Target (BppU N-terminal domain-containing protein, Acinetobacter): MNVNEYLIKTGNPFSLLFILRNGKTREPVEITDEMHFTSTIINNLGHVIAECEVVICDQVTKKGGVLFKVDQTVTKRWKAGTAVADIKLAINGQERNSGNYSFKIEKSIS

Starting design (82-residue minibinder): GLDLDLEMIVPSGADVSRVERELVRPADDPDDALYRFRYFNADGRELYSVTLPAANAVAHYRDLPDDGIEIYIVLATLPFNQ

The two are predicted to dock like this:
Amino acid sequence: MNVNEYLIKTGNPFSLLFILRNGKTREPVEITDEMHFTSTIINNLGHVIAECEVVICDQVTKKGGVLFKVDQTVTKRWKAGTAVADIKLAINGQERNSGNYSFKIEKSIS
Amino acid sequence: GLDLDLEMIVPSGADVSRVERELVRPADDPDDALYRFRYFNADGRELYSVTLPAANAVAHYRDLPDDGIEIYIVLATLPFNQ
């Protein structure tokens, strides 16, 4: 089991920040117009539960920053359990998928 | 090609007014102790939480007047080599 766990309550906005880095130097990499990110979130049964909104951060103040967001109107319909996602990056038409990450969903009482 | 990674970070959003740290599991090595950080809005609603070993938590607090606390927690690194 991954010891790092993110848990979100349903009906709250989902927002995760990712920093694109050079894998060798660890320096942030500027996100340019040739780079296109998408991300899909699935539940543990393989059903799609979200297609993320992608927001590129200001590259001057937060180089490499990209936010993946899901609106609360979507997350309010989520069922409790484990979700899994990856991130696809296309650079000039060459696509790569990231490793997976997972998170937990808990139903909000309110 | 390029050797790229994504570093996964839980930001403290503008909606967060309070963060509570909770010891979930003690350990002989304090770096292995497991902590949960719970994030609450101004109305006391729990929004999300992060659970990780003490060694993995890098927390930056920015005290904002009545508006919140910023905690910068890195959860994972995702390679693009697959």

The site consisted mostly of target strands, with which the binder paired through backbone hydrogen bonds. Binder strand 1 ran along target L17 to R21 and rested nonpolar side chains on a patch that included target F18, L20, I87 and Y101. Binder strand 4 paired with target E5 to K9, while strand 5 and the following loop reached target N4, Y6 and the stretch from R96 to Y101.

All structures and binding effects described here were computed, and none was measured. Each round applied mutations to the working design, the best binder up to that point.

## Round 1

Mutating D to E at position 3 and L to D at position 52 made the design rank far lower, and the pair was dropped. Binder loop residue D3 had contacted target G23 and K24, and L52, in strand 4, had rested against target N4. The variant could not be placed reliably. Burying a carboxylate at position 52 may have been costly, but neither mutation was tested alone.

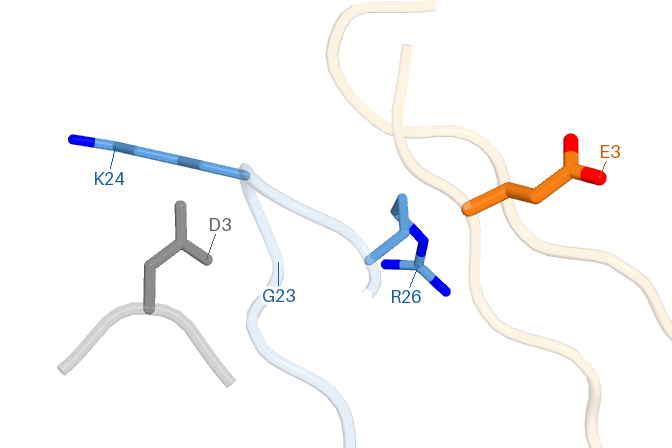
D to E at position 3, overlaid on the earlier pose near target G23, K24 and R26, with the old side chain gray, the new one orange and target residues blue. Throughout, dashed lines are the polar contacts of just the one model drawn; the text goes by what most predictions agree on, which may be fewer bonds.

## Round 2

L to M at position 78 with P to I at position 79 was computed to be strongly unfavorable and was discarded. In strand 5, binder L78 had lain against target F18, S98 and Y101, while P79 made a backbone bond to target G99. No dependable binding mode emerged, perhaps because flexible methionine fitted the aromatic patch less well.

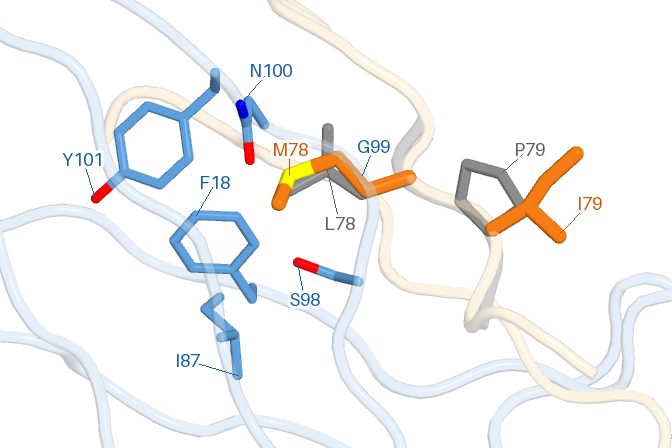
L to M at position 78 and P to I at position 79, with target F18, G99 and Y101.

## Round 3

With L to K at position 6 and L to F at position 75, the variant scored far below the starting design, which was retained. Binder L6, in strand 1, had sat among target F18, L20 and I87, and L75, in strand 5, against target Y6. The new complex was uncertain, but a charged lysine in that hydrophobic cluster was a plausible cause.

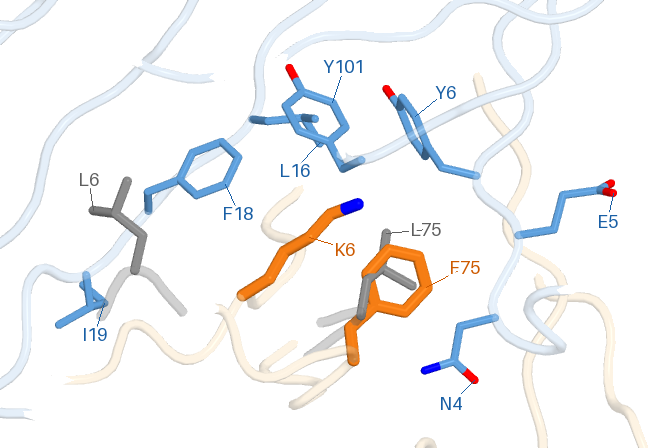
L to K at position 6 and L to F at position 75, overlaid on the earlier pose near target Y6 and F18.

## Round 4

R to N at position 45 and E to Q at position 46 together ranked far lower and were not kept. Both loop residues had hydrogen-bonded to target N12, and binder R45 also reached the backbone of target T10. The shorter asparagine may have fallen short of these partners, although the pose was too uncertain to tell.

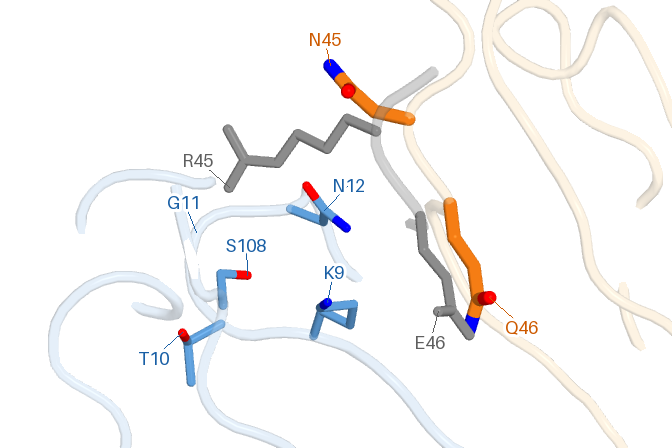
R to N at position 45 and E to Q at position 46, beside target K9 to N12.

## Round 5

A variant carrying E to D at position 46 and Y to F at position 48 was predicted to bind more tightly and became the working design. Binder D46 preserved the backbone bond to target N12, and F48, in strand 4, still touched target Y6 and I8. Shedding a hydroxyl may have suited that nonpolar surface, but the unchanged contacts at these positions did not explain the gain.

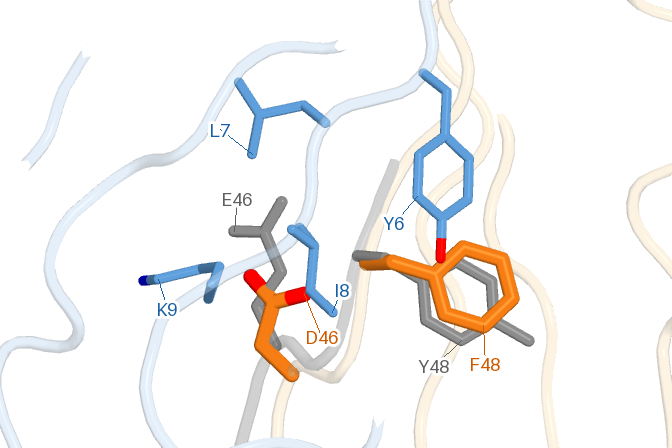
Y to F at position 48 and E to D at position 46, along target Y6 to K9.

## Round 6

P to V at position 11 plus L to N at position 78 scored below the working design and was set aside. Binder loop residue V11 gained a backbone bond to target S15. Binder N78, however, left target F18 and S98 and only grazed Y101, suggesting that lost hydrophobic contact outweighed the added bond.

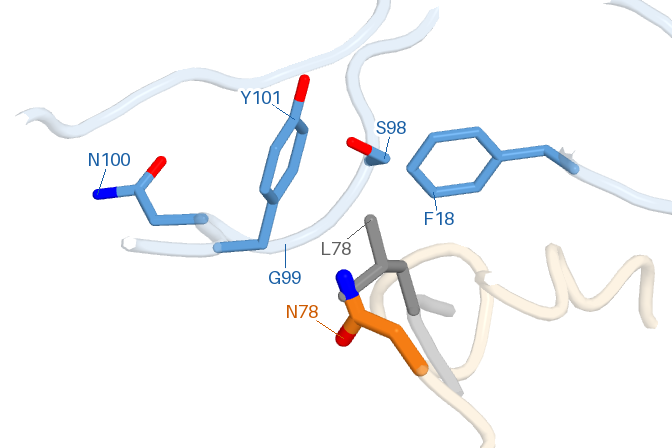
L to N at position 78, with target F18, S98 and Y101.

## Round 7

The mutations L to K at position 4 and I to L at position 9 were computed to be highly unfavorable and were rejected. In strand 1, binder L4 had contacted target L20, and I9 had covered target L17 and I19. The variant found no reliable placement, possibly because lysine brought charge into nonpolar surroundings.

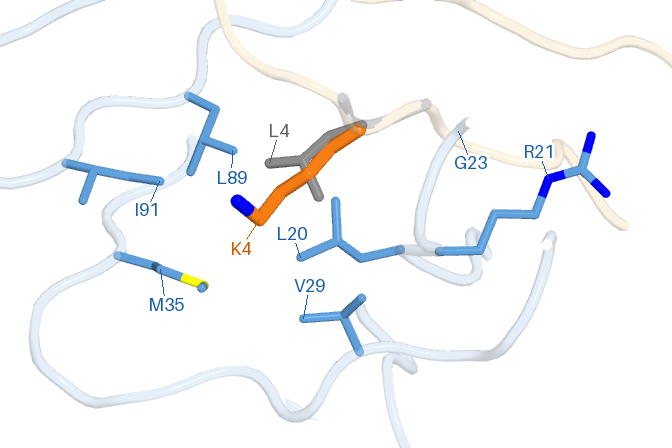
L to K at position 4, with target L20, V29, L89 and I91.

## Round 8

Changing L to V at position 52 and P to R at position 79 gave a variant that ranked higher, and both mutations were carried forward. Binder V52 still met target N4, and R79 kept the backbone bond to target G99. Valine favors strands and proline distorts them, so a more regular binder sheet was a possible explanation. The contacts themselves offered none.

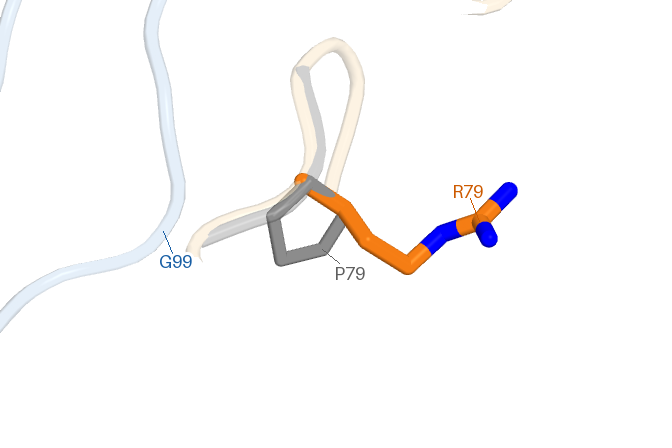
P to R at position 79, beside target G99.

## Round 9

D to G at position 5 with L to F at position 75 scored far below the working design and was dropped. Binder G5 kept its backbone bond to target R21 but lost the salt bridge to R26, and glycine may have loosened strand 1. Binder F75 spread across target N4, E5 and Y6. It had also featured in round 3, so its bulk remained a suspect.

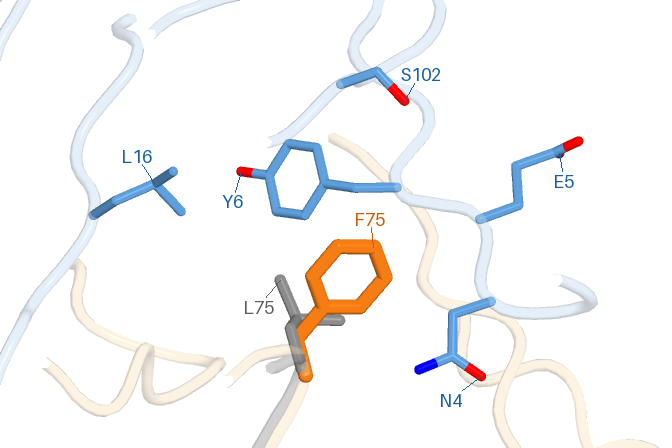
L to F at position 75, with target N4, E5 and Y6.

## Round 10

D to E at position 15 and F to V at position 48 were computed to be favorable together and entered the working design. Binder loop position 15 made little target contact before or after. Binder V48 kept target Y6 but released I8, and S12 engaged target S15 as binder P11 withdrew from that region. The benefit may have come from this rearrangement or from valine's preference for strands.

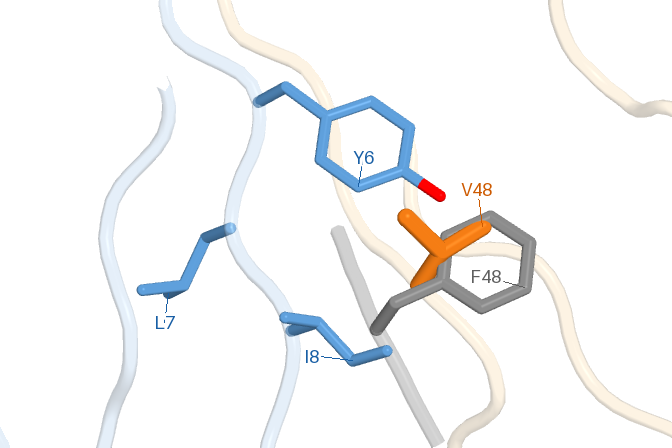
F to V at position 48, with target Y6, L7 and I8.

## Round 11

With I to Y at position 9 and V to F at position 48, the binder was predicted to bind much more weakly, and neither mutation was kept. Binder Y9 added contact with target I19 and a hydrogen bond to R21, and F48 regained target I8. Binder V10 lost target Y6, however, and S12 loosened from target S15, suggesting that the larger rings displaced their neighbors.

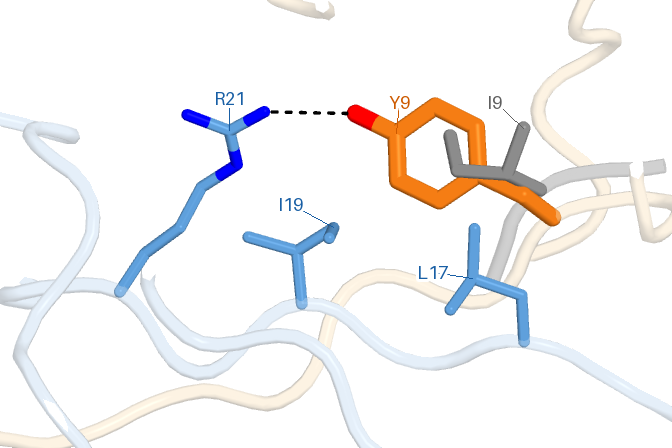
I to Y at position 9, with target L17, I19 and R21.

## Round 12

D to A at position 3 combined with I to Y at position 9 ranked far lower and was discarded. Binder A3 held the backbone bond to target G23 but no longer nestled against G23 and K24. Binder Y9 again reached target I19 and R21, and S12 again lost a hydrogen bond to target S15. The repetition cast suspicion on tyrosine without isolating it.

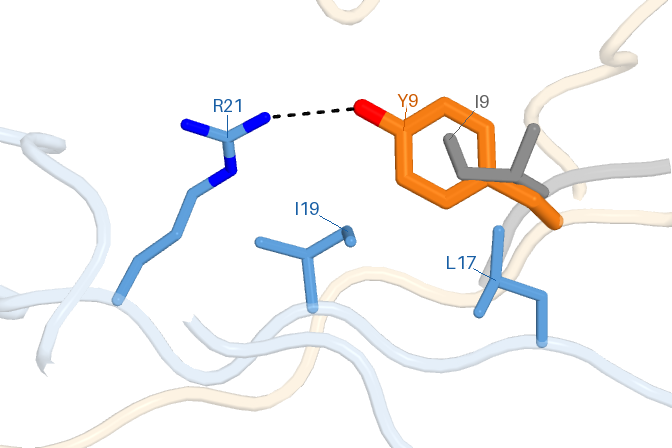
I to Y at position 9, near target L17, I19 and R21.

## Round 13

The pair L to F at position 4 and I to V at position 9 scored far below the working design, which stood. Binder F4 extended beyond target L20 to V29, M35, L89 and I91, while V9 kept its hold on target L17. These contacts did not account for the decline, although binder S12 once more lost a hydrogen bond to target S15.

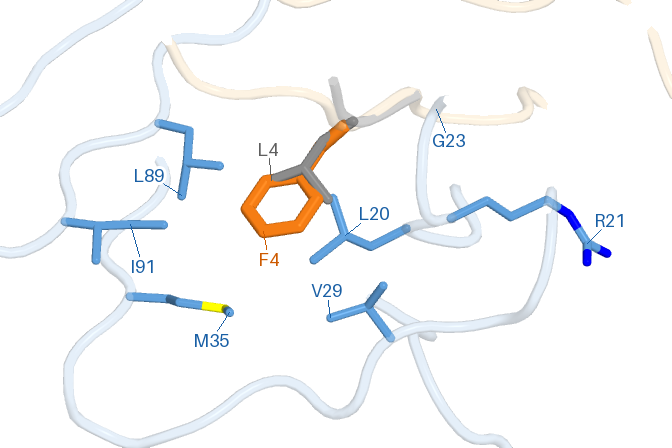
L to F at position 4, among target L20, V29, M35, L89 and I91.

## Round 14

Mutating S to N at position 12 and D to Q at position 63 was computed to be strongly unfavorable, and the variant was rejected. Binder N12 retained a bond to the backbone of target S15 but lost the bond to its side chain, along with contact with target L16 and L17. In another loop, binder Q63 gave up a salt bridge to target R21 and contact with P28. Either loss could have been responsible.

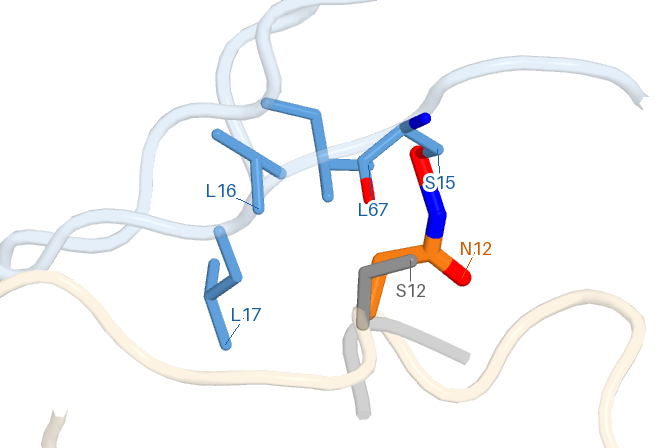
S to N at position 12, with target S15, L16 and L17.

## Round 15

M to A at position 8 and I to V at position 9 ranked far lower and were not adopted. Binder M8 had spanned target L16, F18 and Y101, and I9 had lain on target L17. No trustworthy complex was obtained. Shortening both side chains probably left the middle of strand 1 poorly packed.

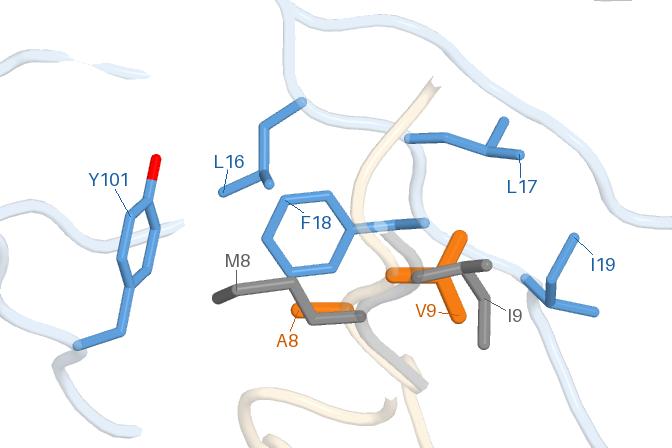
M to A at position 8 and I to V at position 9, with target L16 to I19 and Y101.

## Round 16

L to F at position 2 with R to Q at position 79 scored about level with the working design, which was retained. Binder loop residue L2 had only brushed target R96, whereas F2 lay against target L89, I91 and Q94 to R96, with no net benefit. Binder Q79 bonded to target G99 just as proline and arginine had, consistent with a contact made by the backbone.

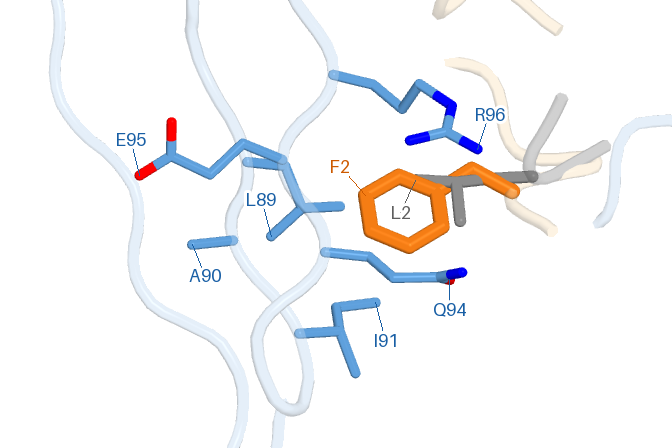
L to F at position 2, with target L89, I91 and Q94 to R96.

## Round 17

A variant with S to G at position 12 and F to Q at position 80 ranked far lower and was dropped. Binder S12 had engaged target S15 to L17, and F80, in the loop after strand 5, had sat among target I87, L89 and R96 to S98. The pose became uncertain, plausibly because both a hydrogen-bonding hydroxyl and an aromatic anchor were gone.

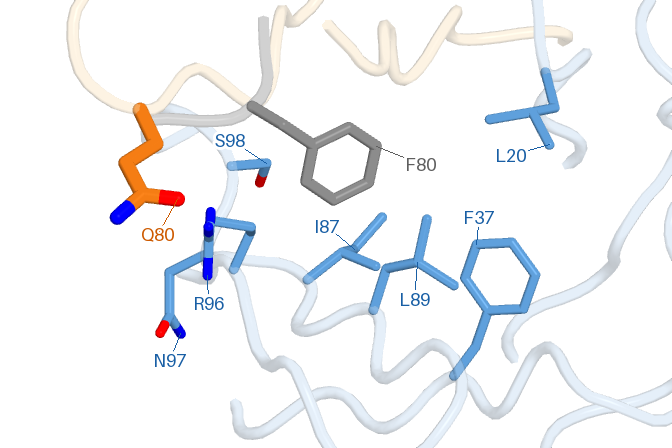
F to Q at position 80, overlaid on the earlier pose near target I87, L89 and R96.

## Round 18

With S to A at position 49 and F to Y at position 80, the design was predicted to bind far more weakly and was not kept. In strand 4, binder A49 lost the backbone pairing with target L7. Binder Y80 exchanged nonpolar contact with target I87 for a hydrogen bond to its backbone. Weaker strand pairing or the cost of burying a hydroxyl may have been responsible.

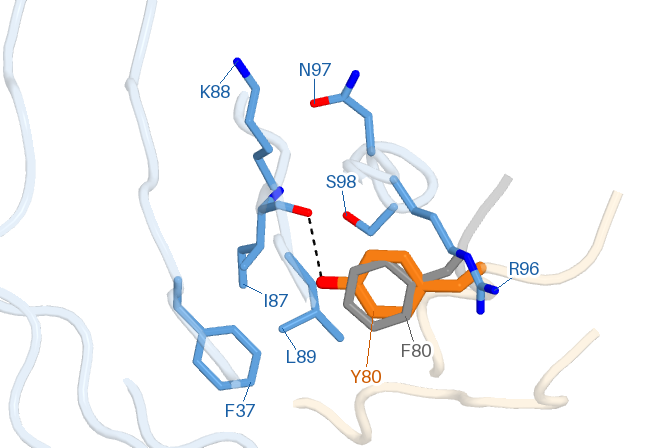
F to Y at position 80, with target I87, L89 and R96 to S98.

## The final design

The best design was the one from round 10, which ranked far higher than the start and had a confidently predicted interface. It carried D to E at position 15, E to D at position 46, Y to V at position 48, L to V at position 52 and P to R at position 79.

Final sequence: GLDLDLEMIVPSGAEVSRVERELVRPADDPDDALYRFRYFNADGRDLVSVTVPAANAVAHYRDLPDDGIEIYIVLATLRFNQ

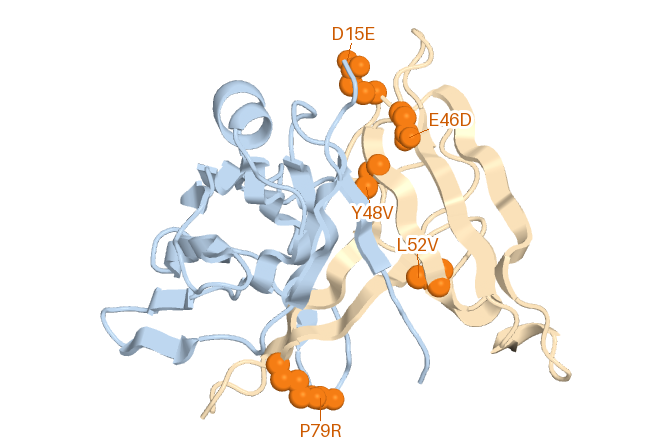
The final complex, with the target pale blue, the binder pale orange and side chains that differ from the start as orange spheres.

The predictions favored a binder that paired its backbone with target L17 to G23, E5 to L7, N97 and G99. Because mutations came in pairs, preferences at single positions remained inferences. Binder L4, L6, M8 and L78 supplied medium-sized nonpolar side chains to the patch around target F18, L20 and Y101. Isoleucine was favored at position 9 against target L17, and phenylalanine at position 80 against target I87 and L89. Compact valines sufficed at positions 48 and 52.

Around this core, the predictions favored keeping specific polar partners: binder D3 at target G23 and K24, binder S12 at target S15, binder R45 at target N12, and acidic binder residues 5, 7 and 63 near target R21 and R26. They argued against putting charged or polar groups in the core, shortening M8, placing glycine in strand 1, and adding aromatic rings at positions 4, 9 or 75, where extra contacts accompanied much weaker predicted binding.